Substitutions in a Nanobody Against a PIN-Family Protein from Chloroflexota

The target is a putative toxin component of a toxin-antitoxin system, a PIN-family protein from Chloroflexota; proteins of this family are typically nucleases. The binder is a nanobody of 112 residues. Both chains are numbered sequentially from their first residue, so the nanobody positions do not follow an antibody numbering scheme. All structures and all effects on binding described here come from computation; none has been measured.

Target sequence: MFEDVTVLRTTNDTNVWVSGINWPLGNAGRVLVALREGRYVHVTSLEILFEIARVLREYFDFSDEDAYQWFQEIGELSEVVLPVERIHAIDADPTDDKFLECALTGRCDYIVSGDRHLLDLRSYRNVEILTVAAFLERLAGPLR

Starting nanobody sequence: EVQLVESGGGLVQAGGSLRLSCVASGIMDDGHAYAWYRQPPGNERDWVATIWGSFKFYADSVKGRFTVSRDNAKNTLYLQMNSLEPEDTATYYCWDALRDIWGQGTLVTVSS

This is the structural model for those sequences.
């Protein structure tokens, strides 16, 4: 018998991570704190991890070493999956399909995102797509 | 079972160059990340460089002097090391991030 606690499983989009890292006192930062406290399981992929590192380096002036350190820290906090199915659901921004691929592979309950193209889907194959604020509300409520 | 084998290490004078190779027994592809680490004598293993697709990341201590690259047709990861210093003396390891597999290492000794 597993220790069967209802623990939410999410894939957080790149900008949730980038915002939480650069503005740790904001809502995205609170999502990252909740992860460190073990309040949910985060699922990610190498493609998402490298996108986070790239954005930190290219747009926030992180050194290679600091960006790579975040790559490693996020990987250690997460379940890292290798998606095998390629999904073509977001015509307006196909680079967002990687979050659907990751979340399905990791059997996530949610994708946490501020991106309009993802949020407009509302859900995809029983994965619900939430804003950061909505996800924080789910963490405060009864656990499943 | 995938294995990684490093080669190209040896003794070199300060200011010199070496090119390390890491041959994988399995297929390398652009979707996987590969890295070089090094372990100086009596010290912890330190990150050197990482490559994933076209993205390359370098430790501050080697940036500008070392270049990581790969040849997928040859299943080989490379580390070009220029302007070597005695502090670069270490055993160098390659690592397959997805499979969490390490090579056995190749020793680089930089003499003053």
């Amino acid at each position: 018998m597993f220790e069967d606690v209802t623990v939410l499983r999410t894939t957080n989009d790149t900008n949730v991570w980038v915002s939480g890292i650069n503005w740790p006192l904001g809502n995205a930062g609170r999502v990252l704190v909740a992860l460190r406290e073990g309040r949910y399981v985060h699922v990610t992929s190498l493609e998402i991890l490298f996108e986070i590192a790239r954005v930190l380096r290219e747009y926030f002036d992180f050194s290679d070493e600091d960006a790579y350190q975040w790559f490693q820290e996020i990987g250690e906090l997460s379940e890292v999956v290798l998606p095998v199915e390629r999904i073509h659901a977001i015509d307006a921004d196909p680079t967002d399909d990687k979050f659907l691929e990751c979340a399905l592979t990791g059997r996530c309950d949610y994708i946490v995102s501020g991106d309009r193209h993802l949020l407009d889907l509302r859900s995809y194959r029983n994965v619900e797509i939430l804003t950061v604020a909505a996800f924080l509300e789910r963490l405060a409520g009864p656990l499943r | 079972e995938v294995q990684l084998v490093e080669s190209g290490g040896g003794l070199v004078q300060a200011g010199g160059s070496l090119r390390l190779s890491c041959v994988a027994s399995g297929i390398m592809d652009d979707g996987h990340a590969y890295a070089w680490y090094r372990q100086p004598p009596g010290n912890e293993r330190d990150w050197v460089a990482t490559i994933w697709g076209s993205f390359k990341f370098y430790a501050d201590s080697v940036k500008g002097r070392f270049t990581v690259s790969r040849d997928n047709a040859k299943n080989t990861l490379y580390l070009q090391m220029n302007s070597l210093e005695p502090e670069d003396t270490a055993t160098y390891y390659c690592w397959d991030a997805l499979r969490d597999i390490w090579g056995q290492g190749t020793l680089v000794t930089v003499s003053s």

The starting design sits on a largely helical face of the target, and its second CDR loop makes most of the contact. Phe57 of the nanobody is the most connected side chain, lying against target residues Phe50, Ala53, Arg57 and Asp64. Nearby, Trp52 rests on target Glu47 and Phe50, Phe55 on target Arg54, and Thr50 on target Phe50 and Tyr68, with a hydrogen bond to Tyr68 as well. The backbones of Lys56, Tyr58 and Asp60 hydrogen-bond to target Arg57, Asp64 and Glu65 respectively. Framework residues close one side: Trp47 packs against target Glu65 and Tyr68, Tyr37 hydrogen-bonds to target Gln72, and Lys63 forms a salt bridge with target Asp64. Asp60 also lies near target Glu65, which carries the same charge. From the first and third CDR loops, Ala33 touches target Phe50 and Leu98 touches target Leu46 and Leu82. This design is the first parent sequence.

The first mutant carries Phe57 to Asn, in the second CDR loop. In the parent sequence, Phe57 lies against target Phe50, Ala53, Arg57 and Asp64. The substitution is expected to reduce affinity strongly, and the parent sequence is kept. The model no longer places the nanobody reliably, so no new contacts can be described. Asn is smaller and polar, and probably cannot replace the broad nonpolar surface of the Phe ring.

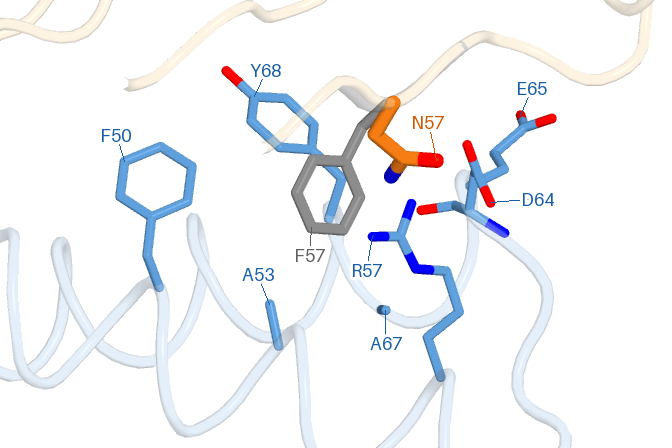
Close-up of Phe57 to Asn laid onto the parent pose, with the old side chain in gray, the new one in orange and target residues, including Phe50, Ala53, Arg57 and Asp64, in blue. These views use one predicted model apiece and draw its polar contacts as dashes; some don't hold up in repeat predictions, and the text doesn't count them.

The next mutant changes Phe55 to Gly. Phe55 belongs to the same loop and packs against target Arg54. Removing its side chain is expected to reduce affinity, though less severely than the change at position 57, and the parent sequence stands. Again the modelled complex is too uncertain to yield contacts. Gly has no side chain with which to cover Arg54, which is a likely part of the loss.

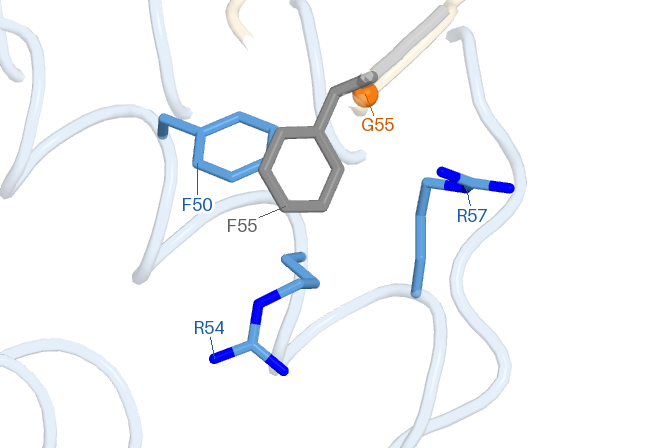
Close-up of Phe55 to Gly, with target Phe50, Arg54 and Arg57 drawn.

Phe57 to Tyr is a much smaller change, since it keeps the aromatic ring and adds a hydroxyl group. The ring it modifies touches target Phe50, Ala53, Arg57 and Asp64. Even so, affinity is expected to fall strongly, and the parent sequence is retained. No trustworthy placement emerges for Tyr57. The added polar group may be poorly accommodated where the plain ring of Phe fits.

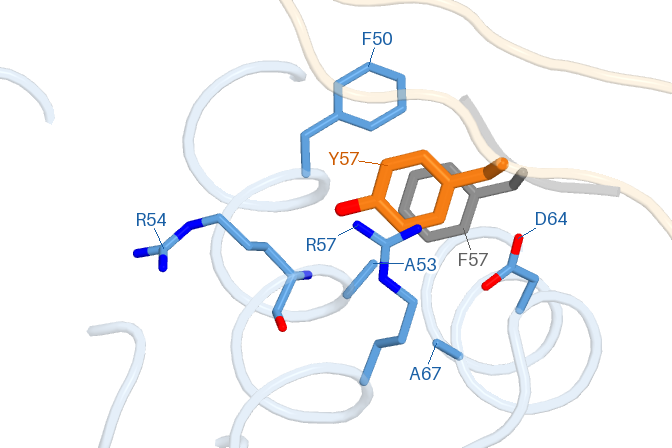
Close-up of Phe57 to Tyr, with target Phe50, Ala53, Arg54, Arg57, Asp64 and Ala67 drawn.

A double mutant combines Trp52 to Asp with Phe55 to Gln. Trp52 packs on target Glu47 and Phe50, and Phe55 on target Arg54. Together the two substitutions are expected to reduce affinity strongly, so neither is carried forward. The predicted interface is not reliable enough to assign contacts to either new residue. Asp52 would bring a negative charge towards target Glu47, which is also negative, but the pair cannot show how much each change costs.

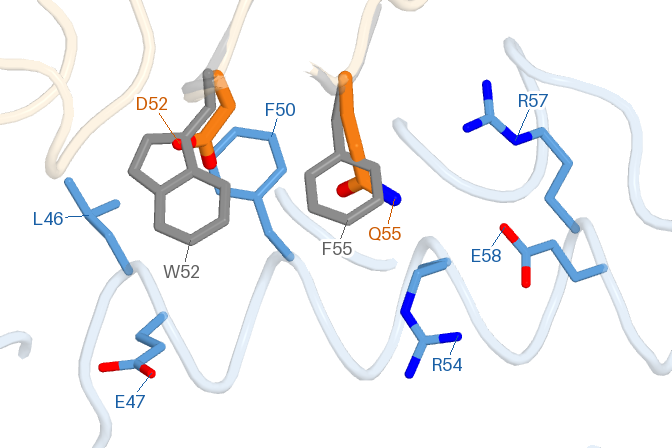
Close-up of Trp52 to Asp and Phe55 to Gln laid onto the parent pose, with target Leu46, Glu47, Phe50 and Arg54 among the residues drawn.

Another double mutant joins Phe57 to Met with Leu98 to Lys. Phe57 makes its usual contacts with target Phe50, Ala53, Arg57 and Asp64, while Leu98, in the third CDR loop, packs against target Leu46 and Leu82. A strong reduction in affinity is expected for the pair, and the parent sequence does not change. The model settles on no dependable arrangement. Met57 is nonpolar but lacks an aromatic ring, and Lys98 would set a charge against two Leu residues; either could contribute, and their shares cannot be separated.

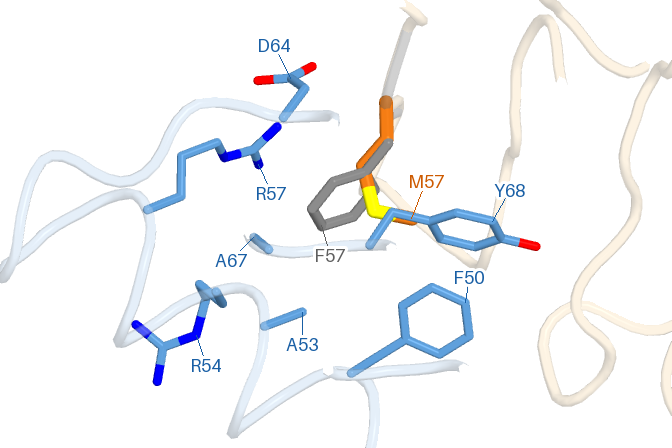
Close-up of Phe57 to Met laid onto the parent pose, with target Phe50, Ala53, Arg57, Asp64 and Tyr68 among the residues drawn.

Lys56 to Ile replaces a long, positively charged side chain with a branched nonpolar one. In the parent sequence, the contact made by Lys56 is a hydrogen bond from its backbone to target Arg57. This mutant is expected to enhance affinity, and it becomes the new parent sequence. Ile56 keeps the backbone hydrogen bond, while the one between Tyr37 and target Gln72 disappears. The contacts therefore do not explain the predicted gain, beyond showing that the Lys side chain is not needed.

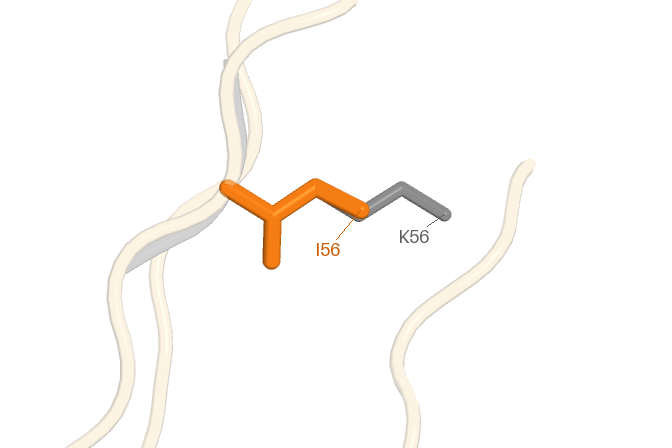
Close-up of Lys56 to Ile, where no target residue is close enough to be drawn.

With Ile56 in place, the following mutant pairs Phe57 to Trp with Ala59 to Thr. Phe57 still lies against target Phe50, Ala53, Arg57 and Asp64, and Ala59 makes only marginal contact with target Glu65. The combination is expected to reduce affinity strongly and is set aside. Neither Trp57 nor Thr59 receives a confident position. Trp is larger than Phe and may not fit the same space, but this pair alone cannot exclude an effect of Thr59.

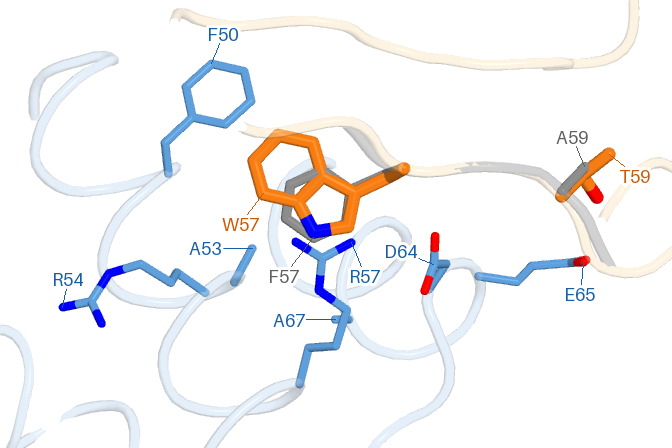
Close-up of Phe57 to Trp and Ala59 to Thr laid onto the parent pose, with target Phe50, Ala53, Arg57, Asp64 and Glu65 among the residues drawn.

Phe57 to His puts a smaller, more polar aromatic ring against the same four target residues, Phe50, Ala53, Arg57 and Asp64. The mutant is expected to reduce affinity strongly, leaving the parent sequence as it was. The modelled pose is once more too unsure to read. Aromatic character alone does not seem to be enough here; the polarity of His is a probable handicap.

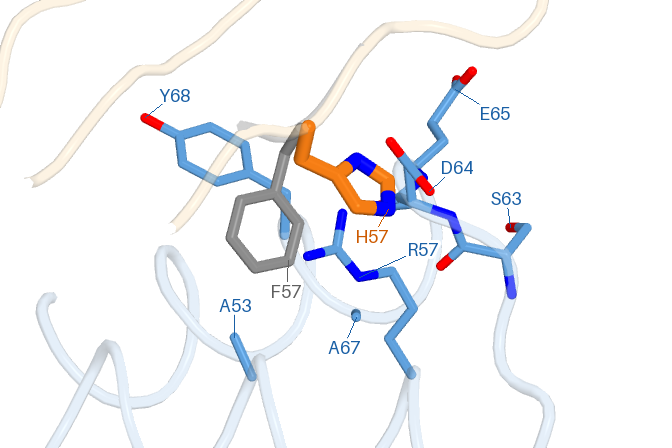
Close-up of Phe57 to His laid onto the parent pose, with target Ala53, Arg57, Asp64 and Tyr68 among the residues drawn.

Phe57 to Trp is then modelled without any change at position 59. The side chain replaced is again the one resting on target Phe50, Ala53, Arg57 and Asp64. Affinity is expected to drop strongly, and the parent sequence remains in force. No firm contacts can be given for Trp57. Trp by itself is thus enough for a large predicted loss, which is consistent with a site that has little room for a larger ring.

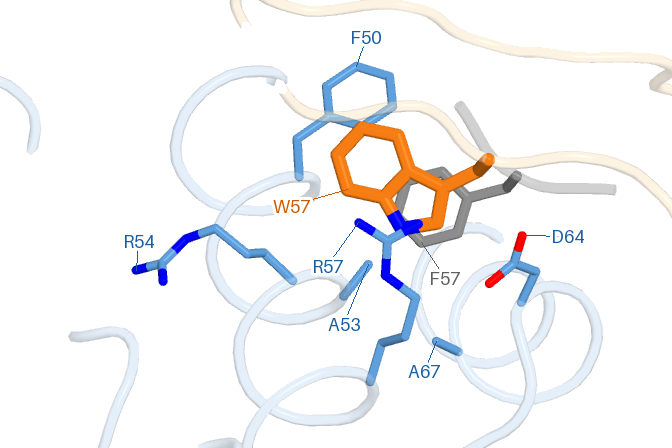
Close-up of Phe57 to Trp, with target Phe50, Ala53, Arg54, Arg57, Asp64 and Ala67 drawn.

The next mutant joins Trp52 to Tyr, in the second CDR loop, with Ala97 to Tyr, in the third. Trp52 packs on target Glu47 and Phe50, whereas Ala97 has no lasting contact with the target. The pair is expected to enhance affinity strongly, and both substitutions enter the parent sequence. Tyr52 keeps the contacts with Glu47 and Phe50 and adds target Leu46; Tyr97 reaches target Leu46 and Phe71; and Ala33 gains a contact with Leu46. Added aromatic surface over these nonpolar target residues is a plausible reason, but the credit cannot be divided between the two changes.

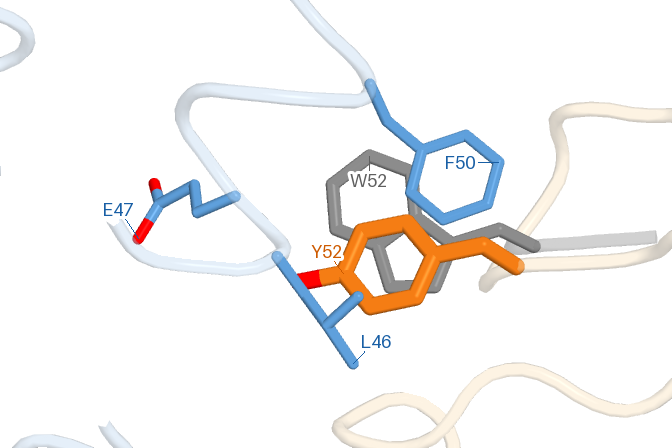
Close-up of Trp52 to Tyr, with target Leu46, Glu47 and Phe50 drawn.

Gly53 to Arg is made in this new parent sequence, where Gly53 has no steady contact with the target. The substitution is expected to leave affinity about the same, so it is not adopted. Arg53 only grazes target Glu47, and Phe55 picks up a contact with target Phe50. Opposite charges might have favored Arg53 beside Glu47, but so slight a contact probably contributes little.

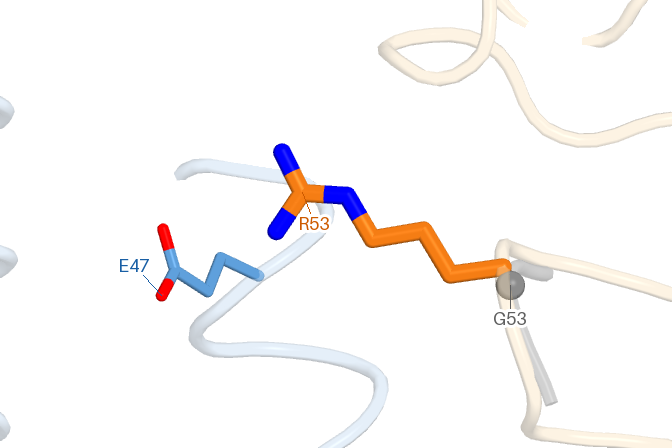
Close-up of Gly53 to Arg, with target Glu47 drawn.

A further double mutant carries Tyr52 to Pro and Phe57 to His. Tyr52 packs on target Leu46, Glu47 and Phe50; Phe57 in this parent sequence touches target Tyr68 in addition to Phe50, Ala53, Arg57 and Asp64. The two substitutions together are expected to reduce affinity strongly, and both are dropped. The model offers no secure pose. His57 alone already gives a large predicted loss in an earlier parent sequence, so the effect of Pro52 remains unknown.

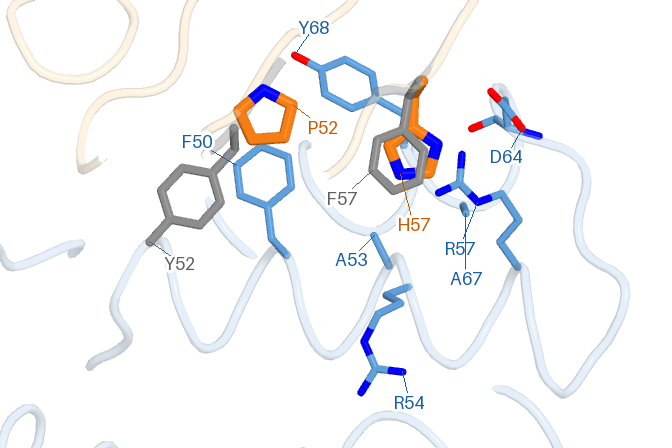
Close-up of Tyr52 to Pro and Phe57 to His laid onto the parent pose, with target Phe50, Ala53, Arg57, Asp64 and Tyr68 among the residues drawn.

Tyr52 to Val changes position 52 alone, removing the ring that lies on target Leu46, Glu47 and Phe50. This mutant is expected to reduce affinity, and Tyr52 is kept. Val52 contacts target Phe50 and Phe71 but no longer Leu46 or Glu47. Around it, Ala33 and Thr50 lose their packing on Phe50, while Phe55 gains some. Val is nonpolar but smaller than Tyr, and probably covers too little of this patch.

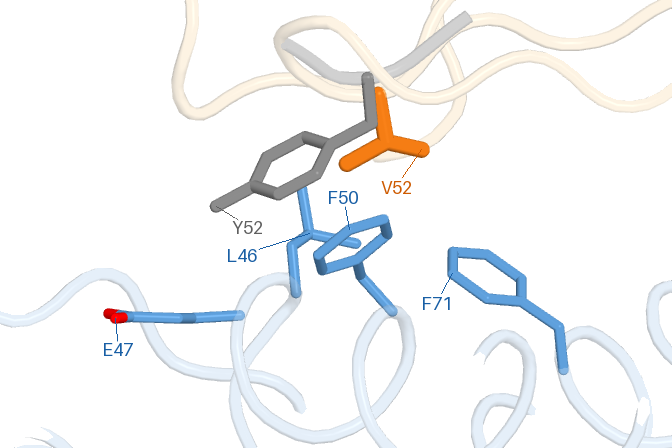
Close-up of Tyr52 to Val, with target Leu46, Glu47, Phe50 and Phe71 drawn.

In the next mutant, Phe55 to Leu exchanges an aromatic side chain for a smaller nonpolar one. Phe55 packs on target Arg54. The change is expected to enhance affinity, and Leu55 joins the parent sequence. Leu55 still packs on Arg54 and now touches target Phe50 too. Elsewhere, Ala33 loses its contact with target Leu46, and Lys63 comes near target Arg57, which has the same charge. Better nonpolar packing by Leu may help, but a contact between position 55 and Phe50 also appears in mutants without a predicted gain, so it is not a full explanation.

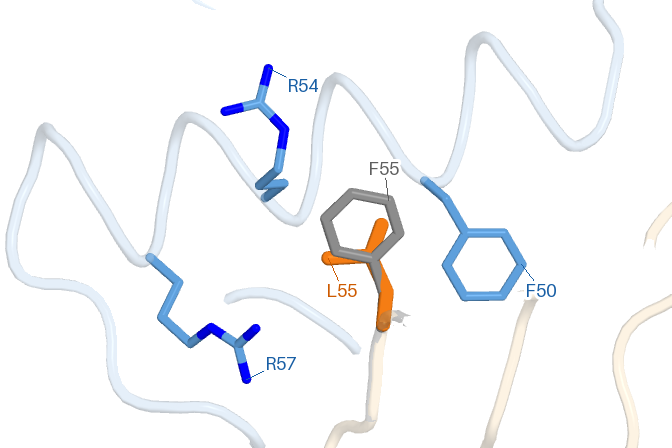
Close-up of Phe55 to Leu, with target Phe50, Arg54 and Arg57 drawn.

Gly31 to Asp lies in the first CDR loop, where Gly31 makes only a fleeting contact with target Leu46. Affinity is expected to be unaffected, or nearly so, and the parent sequence keeps Gly31. Asp31 has the same marginal contact as before. A charged side chain has little to gain from a nonpolar Leu, and at this distance it seems to cost little.

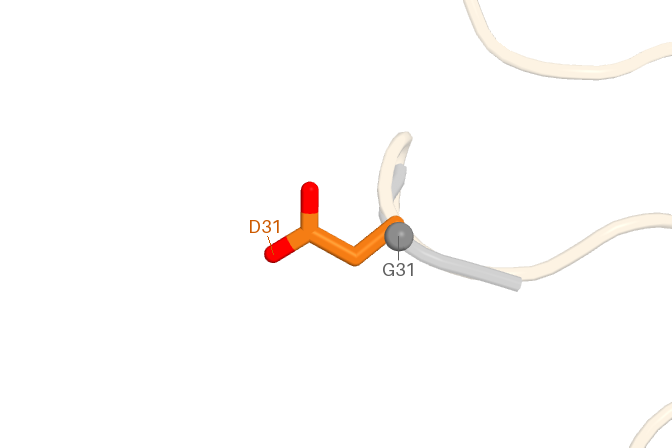
Close-up of Gly31 to Asp, where no target residue is close enough to be drawn.

Leu98 to Ile swaps one nonpolar side chain for another of the same size. Leu98 packs on target Leu46 in the current parent sequence. The mutant is expected to bind about as well as its parent, and Leu98 stays. Ile98 touches Leu46 and also target Leu82. The two side chains are so alike in size and polarity that a similar result is unsurprising, even with the extra contact.

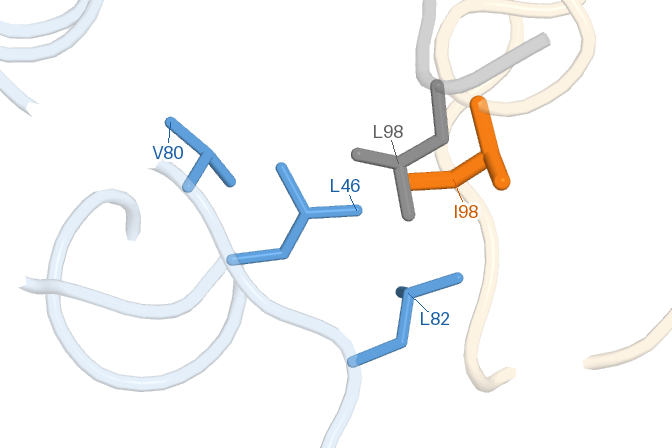
Close-up of Leu98 to Ile, with target Leu46, Val80 and Leu82 drawn.

The last mutant is Phe57 to Pro. Phe57 still packs on target Phe50, Ala53, Arg57, Asp64 and Tyr68. The substitution is expected to reduce affinity strongly, and it is rejected. No dependable contacts are predicted for Pro57. Pro is nonpolar but has no aromatic ring, and it probably leaves much of the surface covered by Phe exposed.

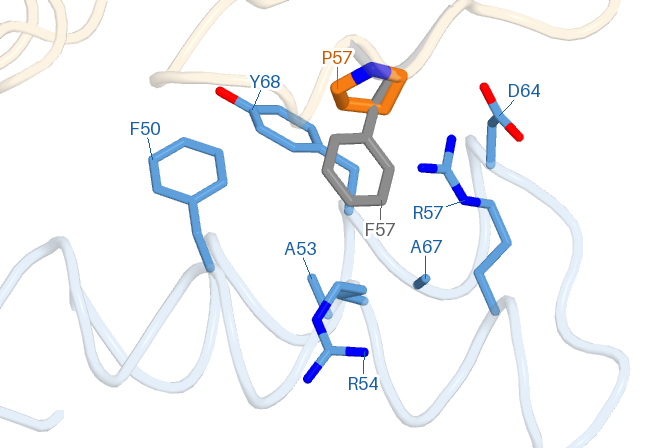
Close-up of Phe57 to Pro laid onto the parent pose, with target Phe50, Ala53, Arg57, Asp64 and Tyr68 among the residues drawn.

The best design overall is therefore the parent sequence that contains Tyr52, Leu55, Ile56 and Tyr97. Its predicted affinity is far better than that of the starting design, and its interface is modelled with confidence.

Final nanobody sequence: EVQLVESGGGLVQAGGSLRLSCVASGIMDDGHAYAWYRQPPGNERDWVATIYGSLIFYADSVKGRFTVSRDNAKNTLYLQMNSLEPEDTATYYCWDYLRDIWGQGTLVTVSS

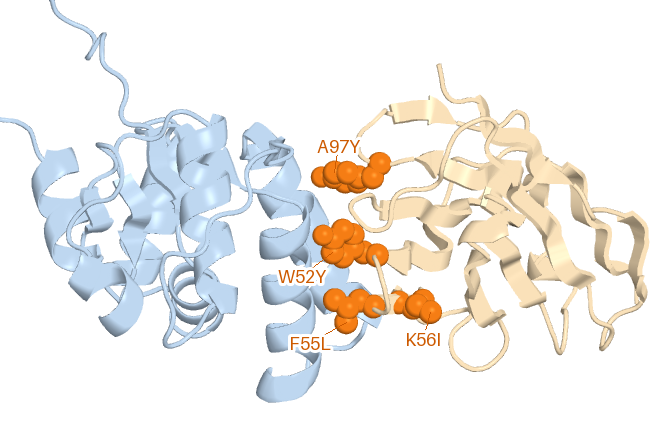
The whole final complex, with the target in pale blue, the nanobody in pale orange and the side chains that differ from the start shown as orange spheres.

Taken together, the predictions favor a binder that lays nonpolar and aromatic side chains across the target's helical face around Leu46, Phe50, Ala53 and Phe71. Position 57 is the most demanding. It favors Phe, and Asn, Tyr, Trp, His and Pro each bring a large predicted loss on their own; Met does so only alongside a change at position 98. Polar, larger or non-aromatic replacements there are best avoided.

Position 52 favors Tyr over Val, in keeping with a broad aromatic contact on Leu46, Glu47 and Phe50. Tyr52 and Tyr97 arrive together, so the value of each relative to the original residue is not settled. Position 55 needs a nonpolar side chain against Arg54 and Phe50: Leu is favored over Phe, and Gly is worse. Asp at position 52 and Gln at position 55 look unpromising, but they are modelled only as a pair.

At position 56, Ile is favored over Lys although the backbone hydrogen bond to Arg57 is the same, so the reason stays open. Position 98 accepts Leu or Ile against Leu46, while the case against Lys there is confounded by the change at position 57. Positions 31 and 53 lie at the margin, and a charged residue at either brings no predicted benefit.

The remaining contacts run through Trp47, Thr50, Tyr58, Asp60 and Lys63, which meet Phe50, Tyr68, Asp64 and Glu65 of the target. The salt bridge between Lys63 and Asp64 pairs opposite charges, and keeping it is sensible. None of these five positions is varied here, however, so their importance is inferred from the modelled contacts alone.